Side-chain changes in a minibinder against a cyclophilin-like protein

The target is a cyclophilin-like domain-containing protein from Nocardiaceae.

Target sequence: MRPMITGPVVLATAVTAVAGLTACASTTDSAANSSPPASPTTQPATSQPGQEGPFTQIRLRIGASEATARLYDNATARDFASLIPVTITLHDLGGREKAGPLPRELADDQGQSNYRAGQLGYWEPSNDLAIYYRNDGFTIPDPGIVMIGEIDTGLDAITDADGNATLTITAA

Starting binder sequence: NKEEEEVRYLKPMFSHILKWALKKGKLTEENFNELMEKLGKEETKEQYEKDAKEMQKLIKKGKQ

The predicted pose of the binder on its target:
């Protein structure tokens, strides 16, 4: 019940916190309001209001597999689109993402610390394209990552790719 | 070893952040050198996390 206990109600009378419930938690509240389990799955892209806008569709080919994605309407995403077609080498990072360096720097934008499986982002400190396939609660430190798009189909192609996989990106 | 894997992941990431912060003027050269030296000597995840917090504080201040 920990994540569900809200507000001041859980005051001292926690006396009745019959230990029998402790299987559930032991951290006393949703203090960390650690990102509640983000949408538990690959939700349709429509779950991100405010990122709607003109979309550019792209294809991602990796090995014998293919994914499709759409780019957001922001300066970094538009600059990324100007690189296409592009080939980069991906490697797995932390069991959360596949990432690899781009051939040039992109226009920067406000980064963020949170992410969802299926998102593509730009990490300026190392000039990487990153494709997230899992969120295990790790938060991205400043400067954060600039989200530039999200996978529509075929995320498993990214998840299952070998280390040092070649990714070719073309316009859809 | 899980801790060893995390250190292998965190070290290059923090190195890139420090270099980026210096390039953007968010760290003084003195702070950059100090943090880079600490990074090179860290061996535990706990120490990296402590230094990461210090780094993030300094970067936020440098935005002023």
């Amino acid at each position: 019940m920990r994540p569900m206990i809200t507000g001041p109600v859980v005051l001292a009378t926690a006396v009745t916190a019959v230990a029998g419930l402790t299987a559930c938690a032991s951290t006393t509240d949703s203090a960390a309001n650690s990102s509640p389990p983000a949408s538990p799955t690959t939700q349709p892209a429509t779950s991100q209001p405010g990122q709607e806008g003109p979309f550019t569709q792209i294809r991602l080919r990796i090995g014998a597999s293919e994914a499709t994605a759409r780019l957001y309407d922001n300066a970094t995403a538009r600059d990324f689109a100007s690189l296409i077609p592009v080939t980069i080498t991906l490697h797995d990072l932390g069991g959360r993402e596949k990432a690899g360096p781009l051939p040039r720097e992109l226009a920067d934008d406000q980064g963020q610390s949170n992410y969802r499986a299926g998102q593509l982002g730009y990490w300026e400190p190392s000039n990487d394209l990153a494709i997230y396939y899992r969120n295990d609660g790790f938060t991205i430190p400043d400067p954060g990552i600039v989200m530039i798009g999200e996978i529509d189909t075929g995320l498993d192609a990214i998840t299952d790719a070998d280390g040092n996989a070649t990714l070719t990106i073309t316009a859809a | 070893n899980k801790e060893e894997e995390e250190v292998r992941y965190l070290k290059p990431m923090f190195s890139h952040i420090l270099k980026w912060a210096l390039k953007k003027g968010k760290l003084t050269e003195e702070n950059f050198n100090e943090l880079m030296e600490k990074l090179g000597k860290e061996e535990t995840k706990e120490q990296y996390e402590k230094d990461a917090k210090e780094m993030q504080k300094l970067i936020k201040k440098g935005k002023q």

Nothing here is measured in a laboratory: every structure and every outcome is a computed prediction.

1. The first mutant has asparagine in place of the binder's Pro12 and isoleucine in place of its Lys45, and gives a predicted gain over the starting design. Neither position holds a steady target contact before or after, although the binder shifts. Removing a proline may steady helix 1, but that effect cannot be separated from the change at position 45 in helix 3. This mutant becomes the parent, the best design so far, on which the next is built and against which it is judged.

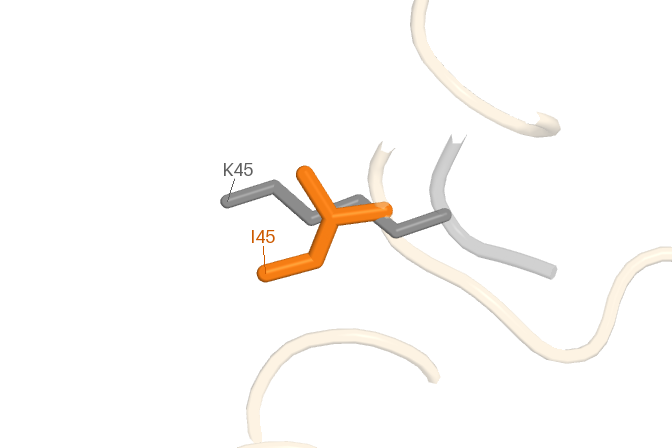
Isoleucine (orange) in place of the binder's Lys45 (gray), with no target residue (blue in these close-ups) near enough to draw. Throughout, dashed lines are the polar contacts of just the one model drawn; the description keeps to bonds found in a majority of the models.

2. Glutamate in place of Met13, in helix 1, brings a large predicted loss. The methionine lies against the target's Phe138 and Pro141, whereas the mutant cannot be placed reliably. Burying a negative charge against these nonpolar rings is probably too costly. The parent is unchanged.

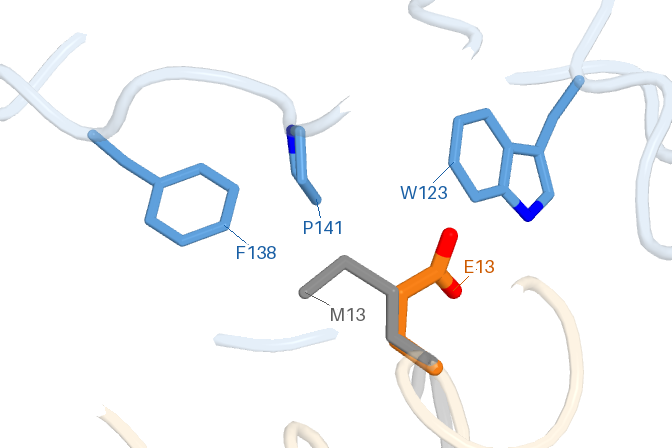
Glutamate in place of Met13, overlaid on the parent's pose, with target Trp123, Phe138 and Pro141.

3. With isoleucine in place of Glu6, early in helix 1, the result is a predicted loss. The glutamate forms a salt bridge with the target's Arg96; the isoleucine only grazes target Val9 in an altered pose. The charge pair seems to help locate this end of the helix, and Glu6 stays.

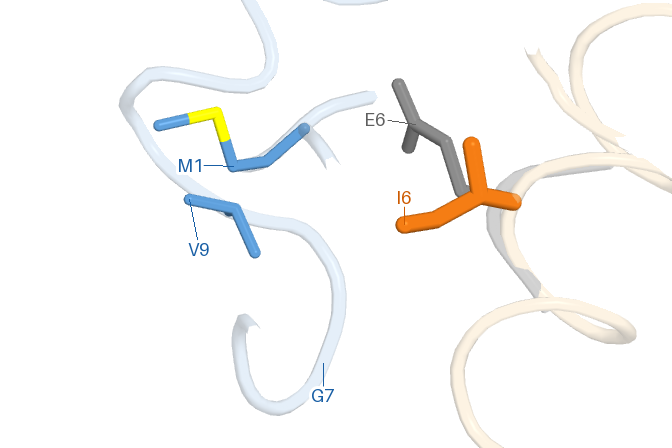
Isoleucine in place of Glu6, the parent overlaid on the new pose, with target Met1, Gly7 and Val9.

4. Tryptophan in place of Met13, together with lysine in place of Gln56, produces a large predicted loss. In the parent, Met13 meets target Phe138 and Pro141, while Gln56, in helix 3, rests on target Pro141 and Asp142 and hydrogen-bonds to the latter's backbone. The mutant has no dependable pose. Crowding by the indole, loss of the hydrogen bond, or both could be responsible, and neither mutation is kept.

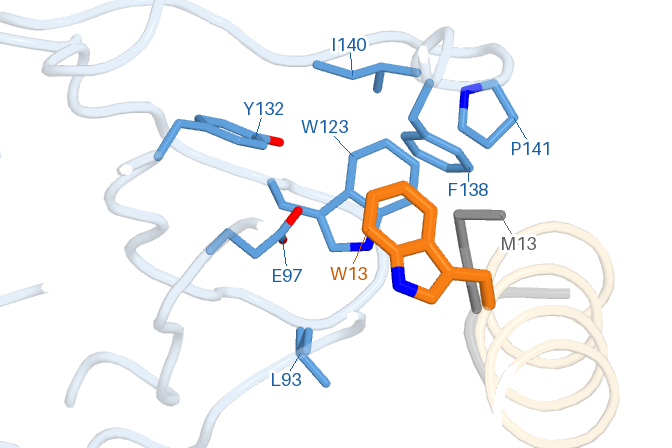
Tryptophan in place of Met13, among target residues including Leu93, Trp123, Phe138 and Pro141.

5. Methionine in place of Gln56 is a predicted loss. The binder moves, and the methionine still touches target Asp142 but gives up the hydrogen bond and the contact with target Pro141. Methionine has a similar reach but no amide, which suggests that the polar group matters here. The parent keeps Gln56.

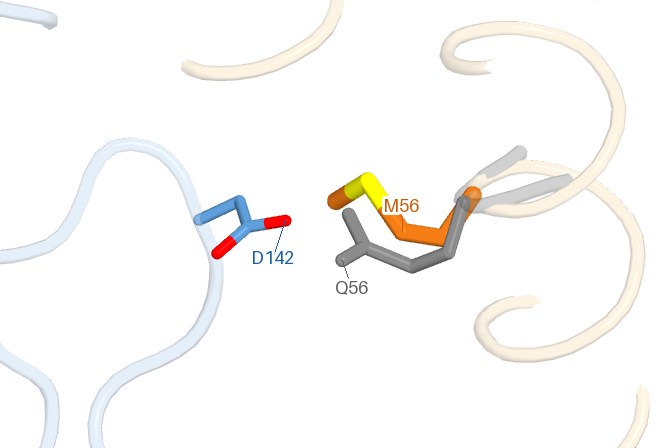
Methionine in place of Gln56, the parent overlaid on the new pose, with target Asp142.

6. Putting phenylalanine in place of Met13 leads to a large predicted loss. The packing against target Phe138 and Pro141 gives way to an uncertain placement of the whole binder. Being nonpolar is apparently not enough: a rigid ring may not fit where a flexible methionine does. The mutation is dropped.

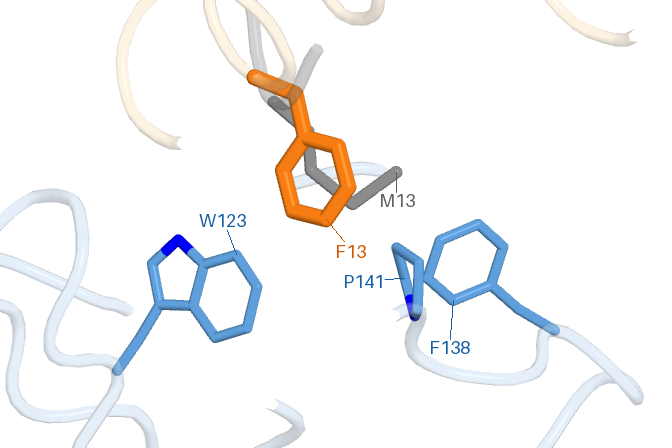
Phenylalanine in place of Met13, with target Trp123, Phe138 and Pro141.

7. Phenylalanine in place of Leu10, in helix 1, yields a predicted loss. The leucine only brushes target Phe138, and the phenylalanine finds no lasting partner as the pose changes. The larger side chain may disturb how the helix sits, though so light a contact offers little evidence. The parent stands.

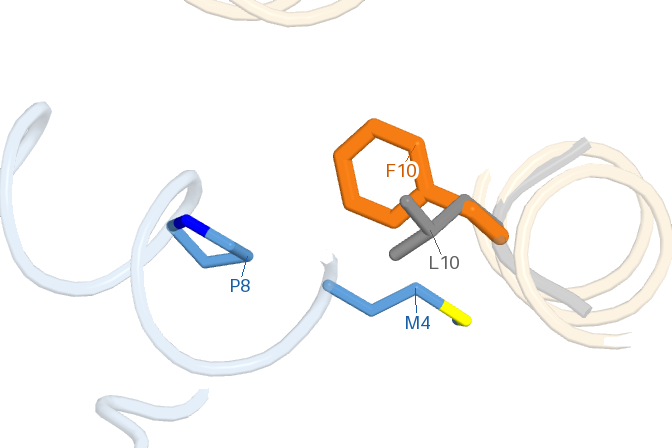
Phenylalanine in place of Leu10, the parent overlaid on the new pose, with target Met4 and Pro8.

8. This mutant carries glycine in place of Tyr9 and threonine in place of Lys24, both in helix 1, and shows a predicted loss. Tyr9 lies on target Leu93 and Gly94, and Lys24 pairs with target Glu124; neither replacement holds a contact. The binder also shifts, breaking the salt bridge from its Glu6 to target Arg96. Either mutation could contribute, through lost contacts or a less stable helix, and both are discarded.

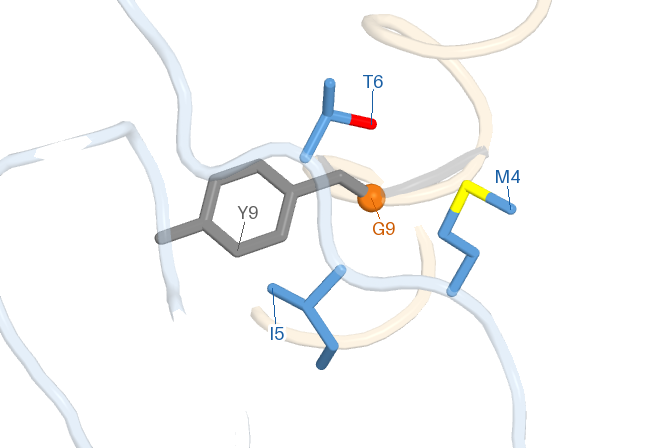
Glycine in place of Tyr9, the parent overlaid on the new pose, with target Met4, Ile5 and Thr6.

9. Valine in place of Glu42, in a binder loop, gives a predicted gain. Neither residue is in steady touch with the target, so the contacts do not explain the result. Val42 joins Asn12 and Ile45 in the new parent.

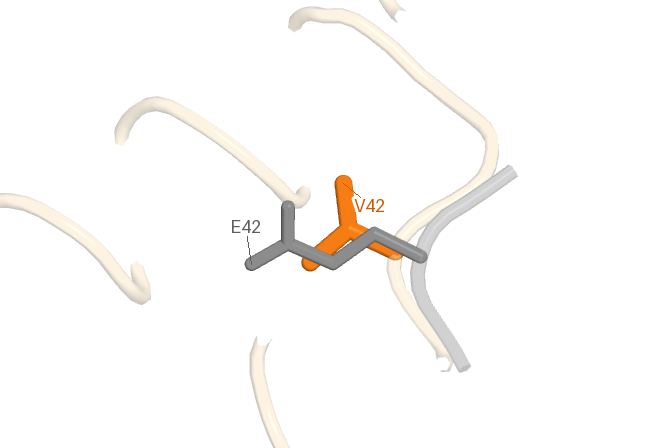
Valine in place of Glu42, with no target residue near enough to draw.

10. With methionine in place of Trp20, in helix 1, there is a predicted loss. Both side chains lie against target Glu124, Pro125 and Pro143, and the binder's Met13 even adds a contact with target Trp123. A thin chain probably covers the two prolines less fully than a broad indole does, so having the same neighbours need not mean an equal fit. Trp20 is retained.

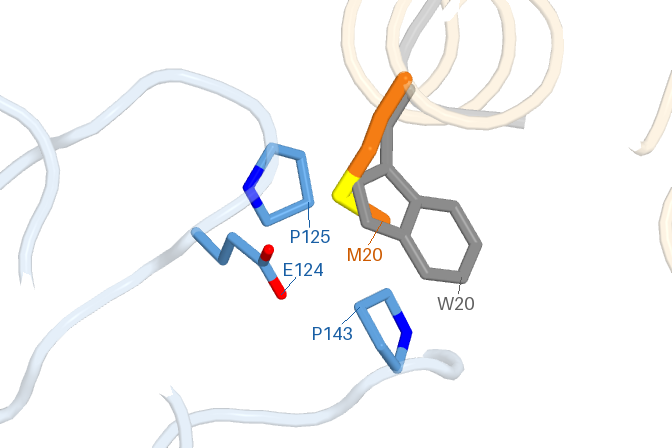
Methionine in place of Trp20, with target Glu124, Pro125 and Pro143.

11. Putting valine in place of Leu10 results in a predicted gain. Like the leucine, the valine only skims target Phe138, but the binder settles differently. Taken with the phenylalanine in mutant 7, this suggests that a smaller side chain lets helix 1 sit more comfortably. Val10 is carried forward.

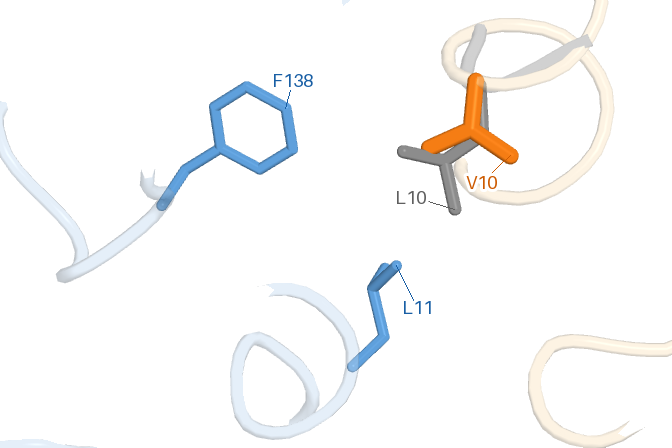
Valine in place of Leu10, the parent overlaid on the new pose, with target Leu11 and Phe138.

12. Lysine in place of Gln56, now on its own, causes a large predicted loss. The hydrogen bond to the backbone of target Asp142 disappears, and the lysine makes no steady contact. As the pose shifts, the binder's Lys60 also loses its salt bridge to that aspartate. As with methionine, the missing amide is a likely cause, and this mutation may account for part of the result in mutant 4. Gln56 remains.

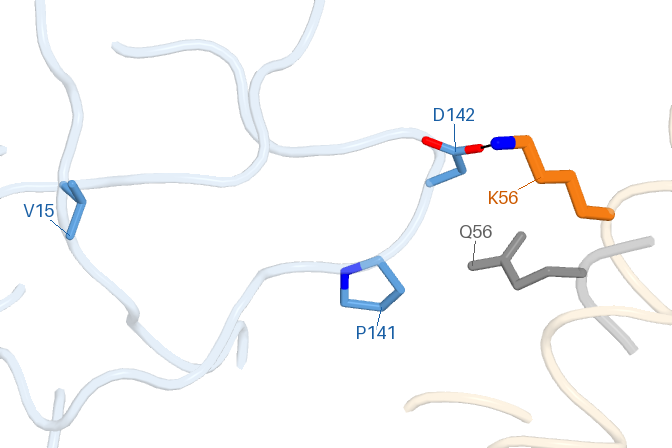
Lysine in place of Gln56, with target Val15, Pro141 and Asp142.

13. Valine in place of Met13 and tyrosine in place of Lys26 together make a predicted gain. Where the methionine meets target Phe138 and Pro141, the valine meets target Trp123 and Pro141, in a shifted pose that costs the salt bridge between binder Lys60 and target Asp142. Position 26, in a binder loop, has no steady target contact either way. A compact nonpolar residue at 13 would fit the earlier results, but neither mutation is tested alone. Both enter the parent.

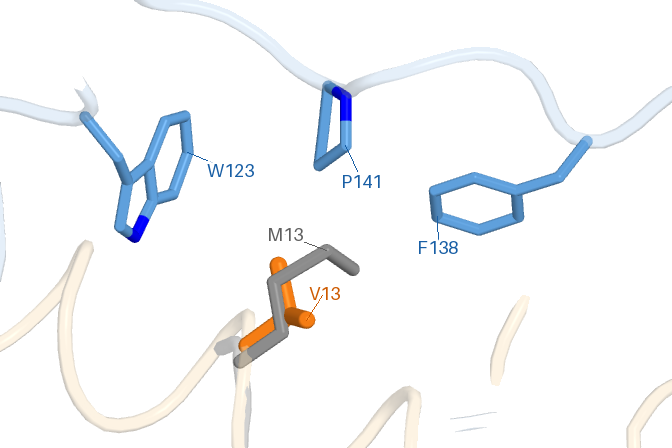
Valine in place of Met13, with target Trp123, Phe138 and Pro141.

14. Arginine in place of Glu6 comes out as a large predicted loss. The salt bridge to target Arg96 is gone, and the new arginine has no steady partner. Binder Tyr9 picks up a hydrogen bond to target Arg96 and packing against target Glu97, while binder Ile17 loses touch with target Pro143. Repulsion between like charges may explain why arginine costs more than neutral isoleucine does in mutant 3. The parent keeps Glu6.

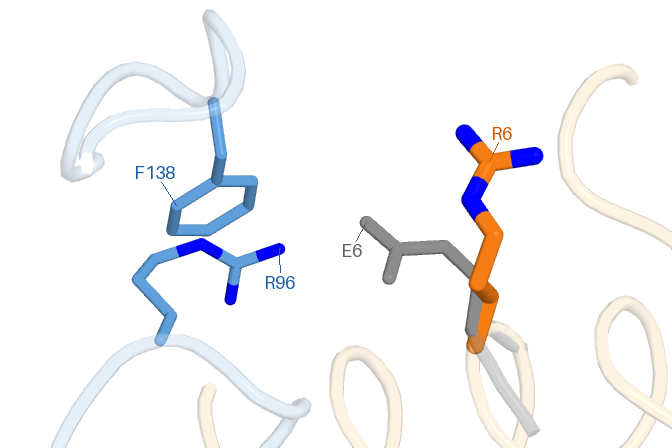
Arginine in place of Glu6, with target Arg96 and Phe138.

15. For glutamine in place of Trp20, the outcome is a large predicted loss. In this parent the tryptophan hydrogen-bonds to target Glu124 and lies across that residue and target Pro125 and Pro143; the mutant has no trustworthy placement. Glutamine can donate a hydrogen bond but offers even less nonpolar surface than methionine, which points to packing as the indole's main contribution. The mutation is set aside.

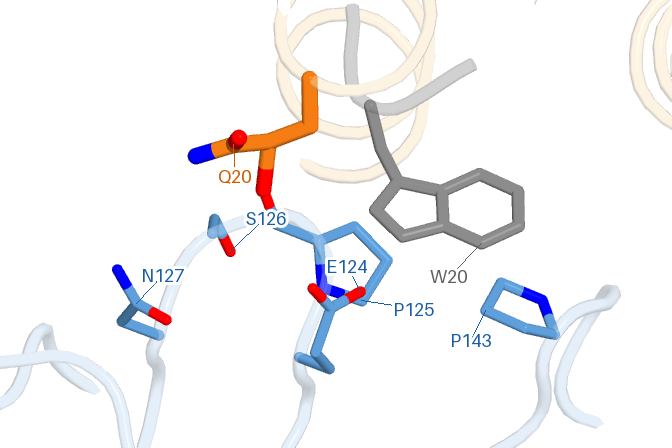
Glutamine in place of Trp20, with target residues including Glu124, Pro125 and Pro143.

16. Lysine in place of Tyr9, combined with histidine in place of Ile17, both in helix 1, gives a large predicted loss. Tyr9 covers target Leu93, Gly94, Arg96 and Phe138 and hydrogen-bonds to target Glu97, whereas the lysine only bonds to the backbone of target Asp92. The histidine keeps the isoleucine's contacts with target Trp123 and Pro141, but trades target Pro143 for a hydrogen bond to the backbone of target Asp142. In the shifted pose, binder Val13 leaves target Trp123 and Pro141 for Leu93, and binder Glu6 loses its salt bridge. The new polar bonds seem not to repay the lost packing, though each mutation's share is unknown. Neither is kept.

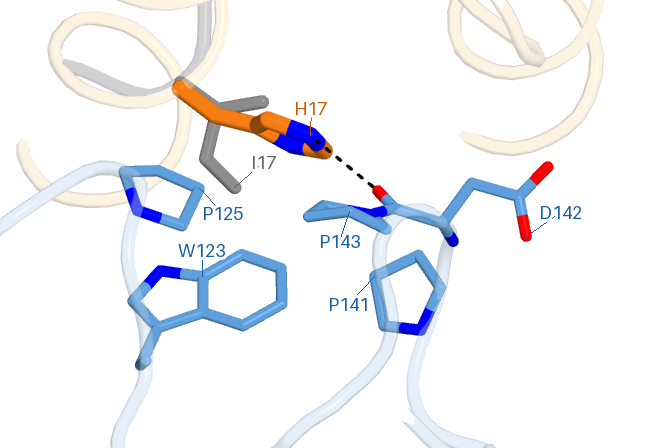
Histidine in place of Ile17, the parent overlaid on the new pose, with target Trp123, Pro125, Pro141, Asp142 and Pro143.

17. Glycine in place of His16, in helix 1, brings a large predicted loss. The histidine rests on target Pro125 and Ser126, while the glycine scarcely reaches that proline and the binder moves. Glycine removes the side chain and tends to loosen helices, and both effects may count. His16 stays.

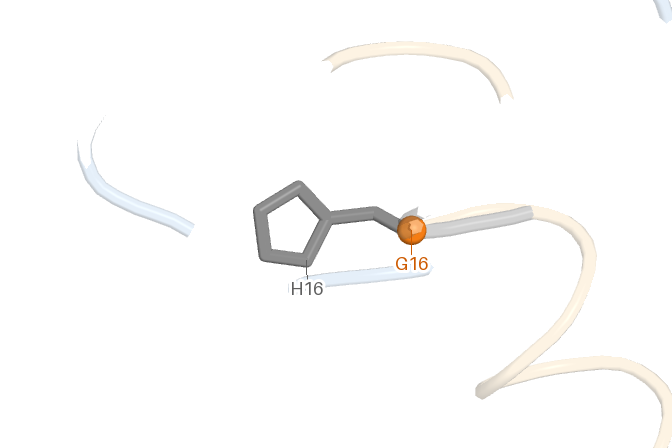
Glycine in place of His16, the parent overlaid on the new pose, with no target residue near enough to draw.

18. With lysine in place of His16, the mutant shows a predicted loss. The lysine still touches target Ser126 and adds a salt bridge to target Asp128, but no longer lies on target Pro125. Both replacements at this position thus weaken the proline contact, which appears to be worth more than the new charge pair. The parent is unchanged.

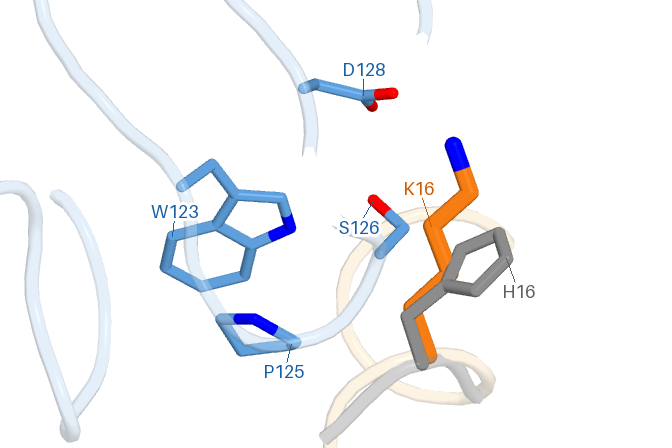
Lysine in place of His16, with target Trp123, Pro125, Ser126 and Asp128.

The best design overall is mutant 13, a large predicted gain over the start, with a confidently modelled interface. It carries Val10, Asn12, Val13, Tyr26, Val42 and Ile45.

Its sequence: NKEEEEVRYVKNVFSHILKWALKKGYLTEENFNELMEKLGKVETIEQYEKDAKEMQKLIKKGKQ

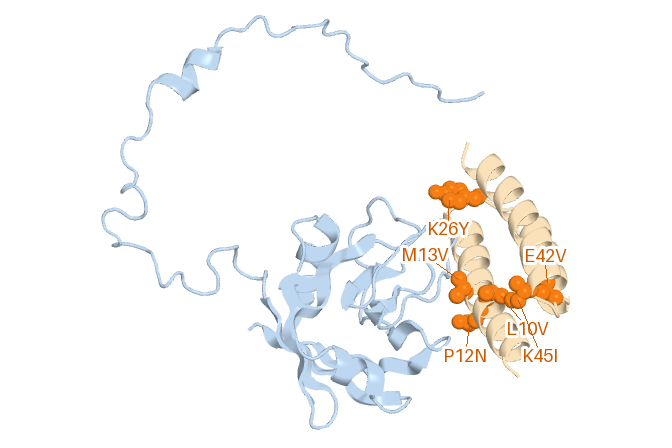
The final complex, with the target pale blue, the binder pale orange and the side chains that differ from the start as orange spheres.

The predictions favor a binder that lays the central face of helix 1 against the target's Trp123 and nearby loop prolines. They prefer compact nonpolar side chains at binder positions 13 and 17, here valine and isoleucine, on target Trp123 and Pro141. Rings suit the flanking positions: binder Tyr9 on target Leu93 and Phe138, binder His16 on target Pro125 and Ser126, and binder Trp20 across target Glu124, Pro125 and Pro143.

Around this core, they favor an acid at binder position 6 for target Arg96 and a glutamine at 56 for the backbone of target Asp142. Binder Lys23 and Lys24 pair with target Glu105 and Glu124, respectively, although neither lysine is tested alone. The changes to avoid, by these predictions, are a negative charge or bulky ring at 13, extra bulk at 10, a positive charge at 6, and loss of the amide at 56 or of the rings at 16, 20 and probably 9.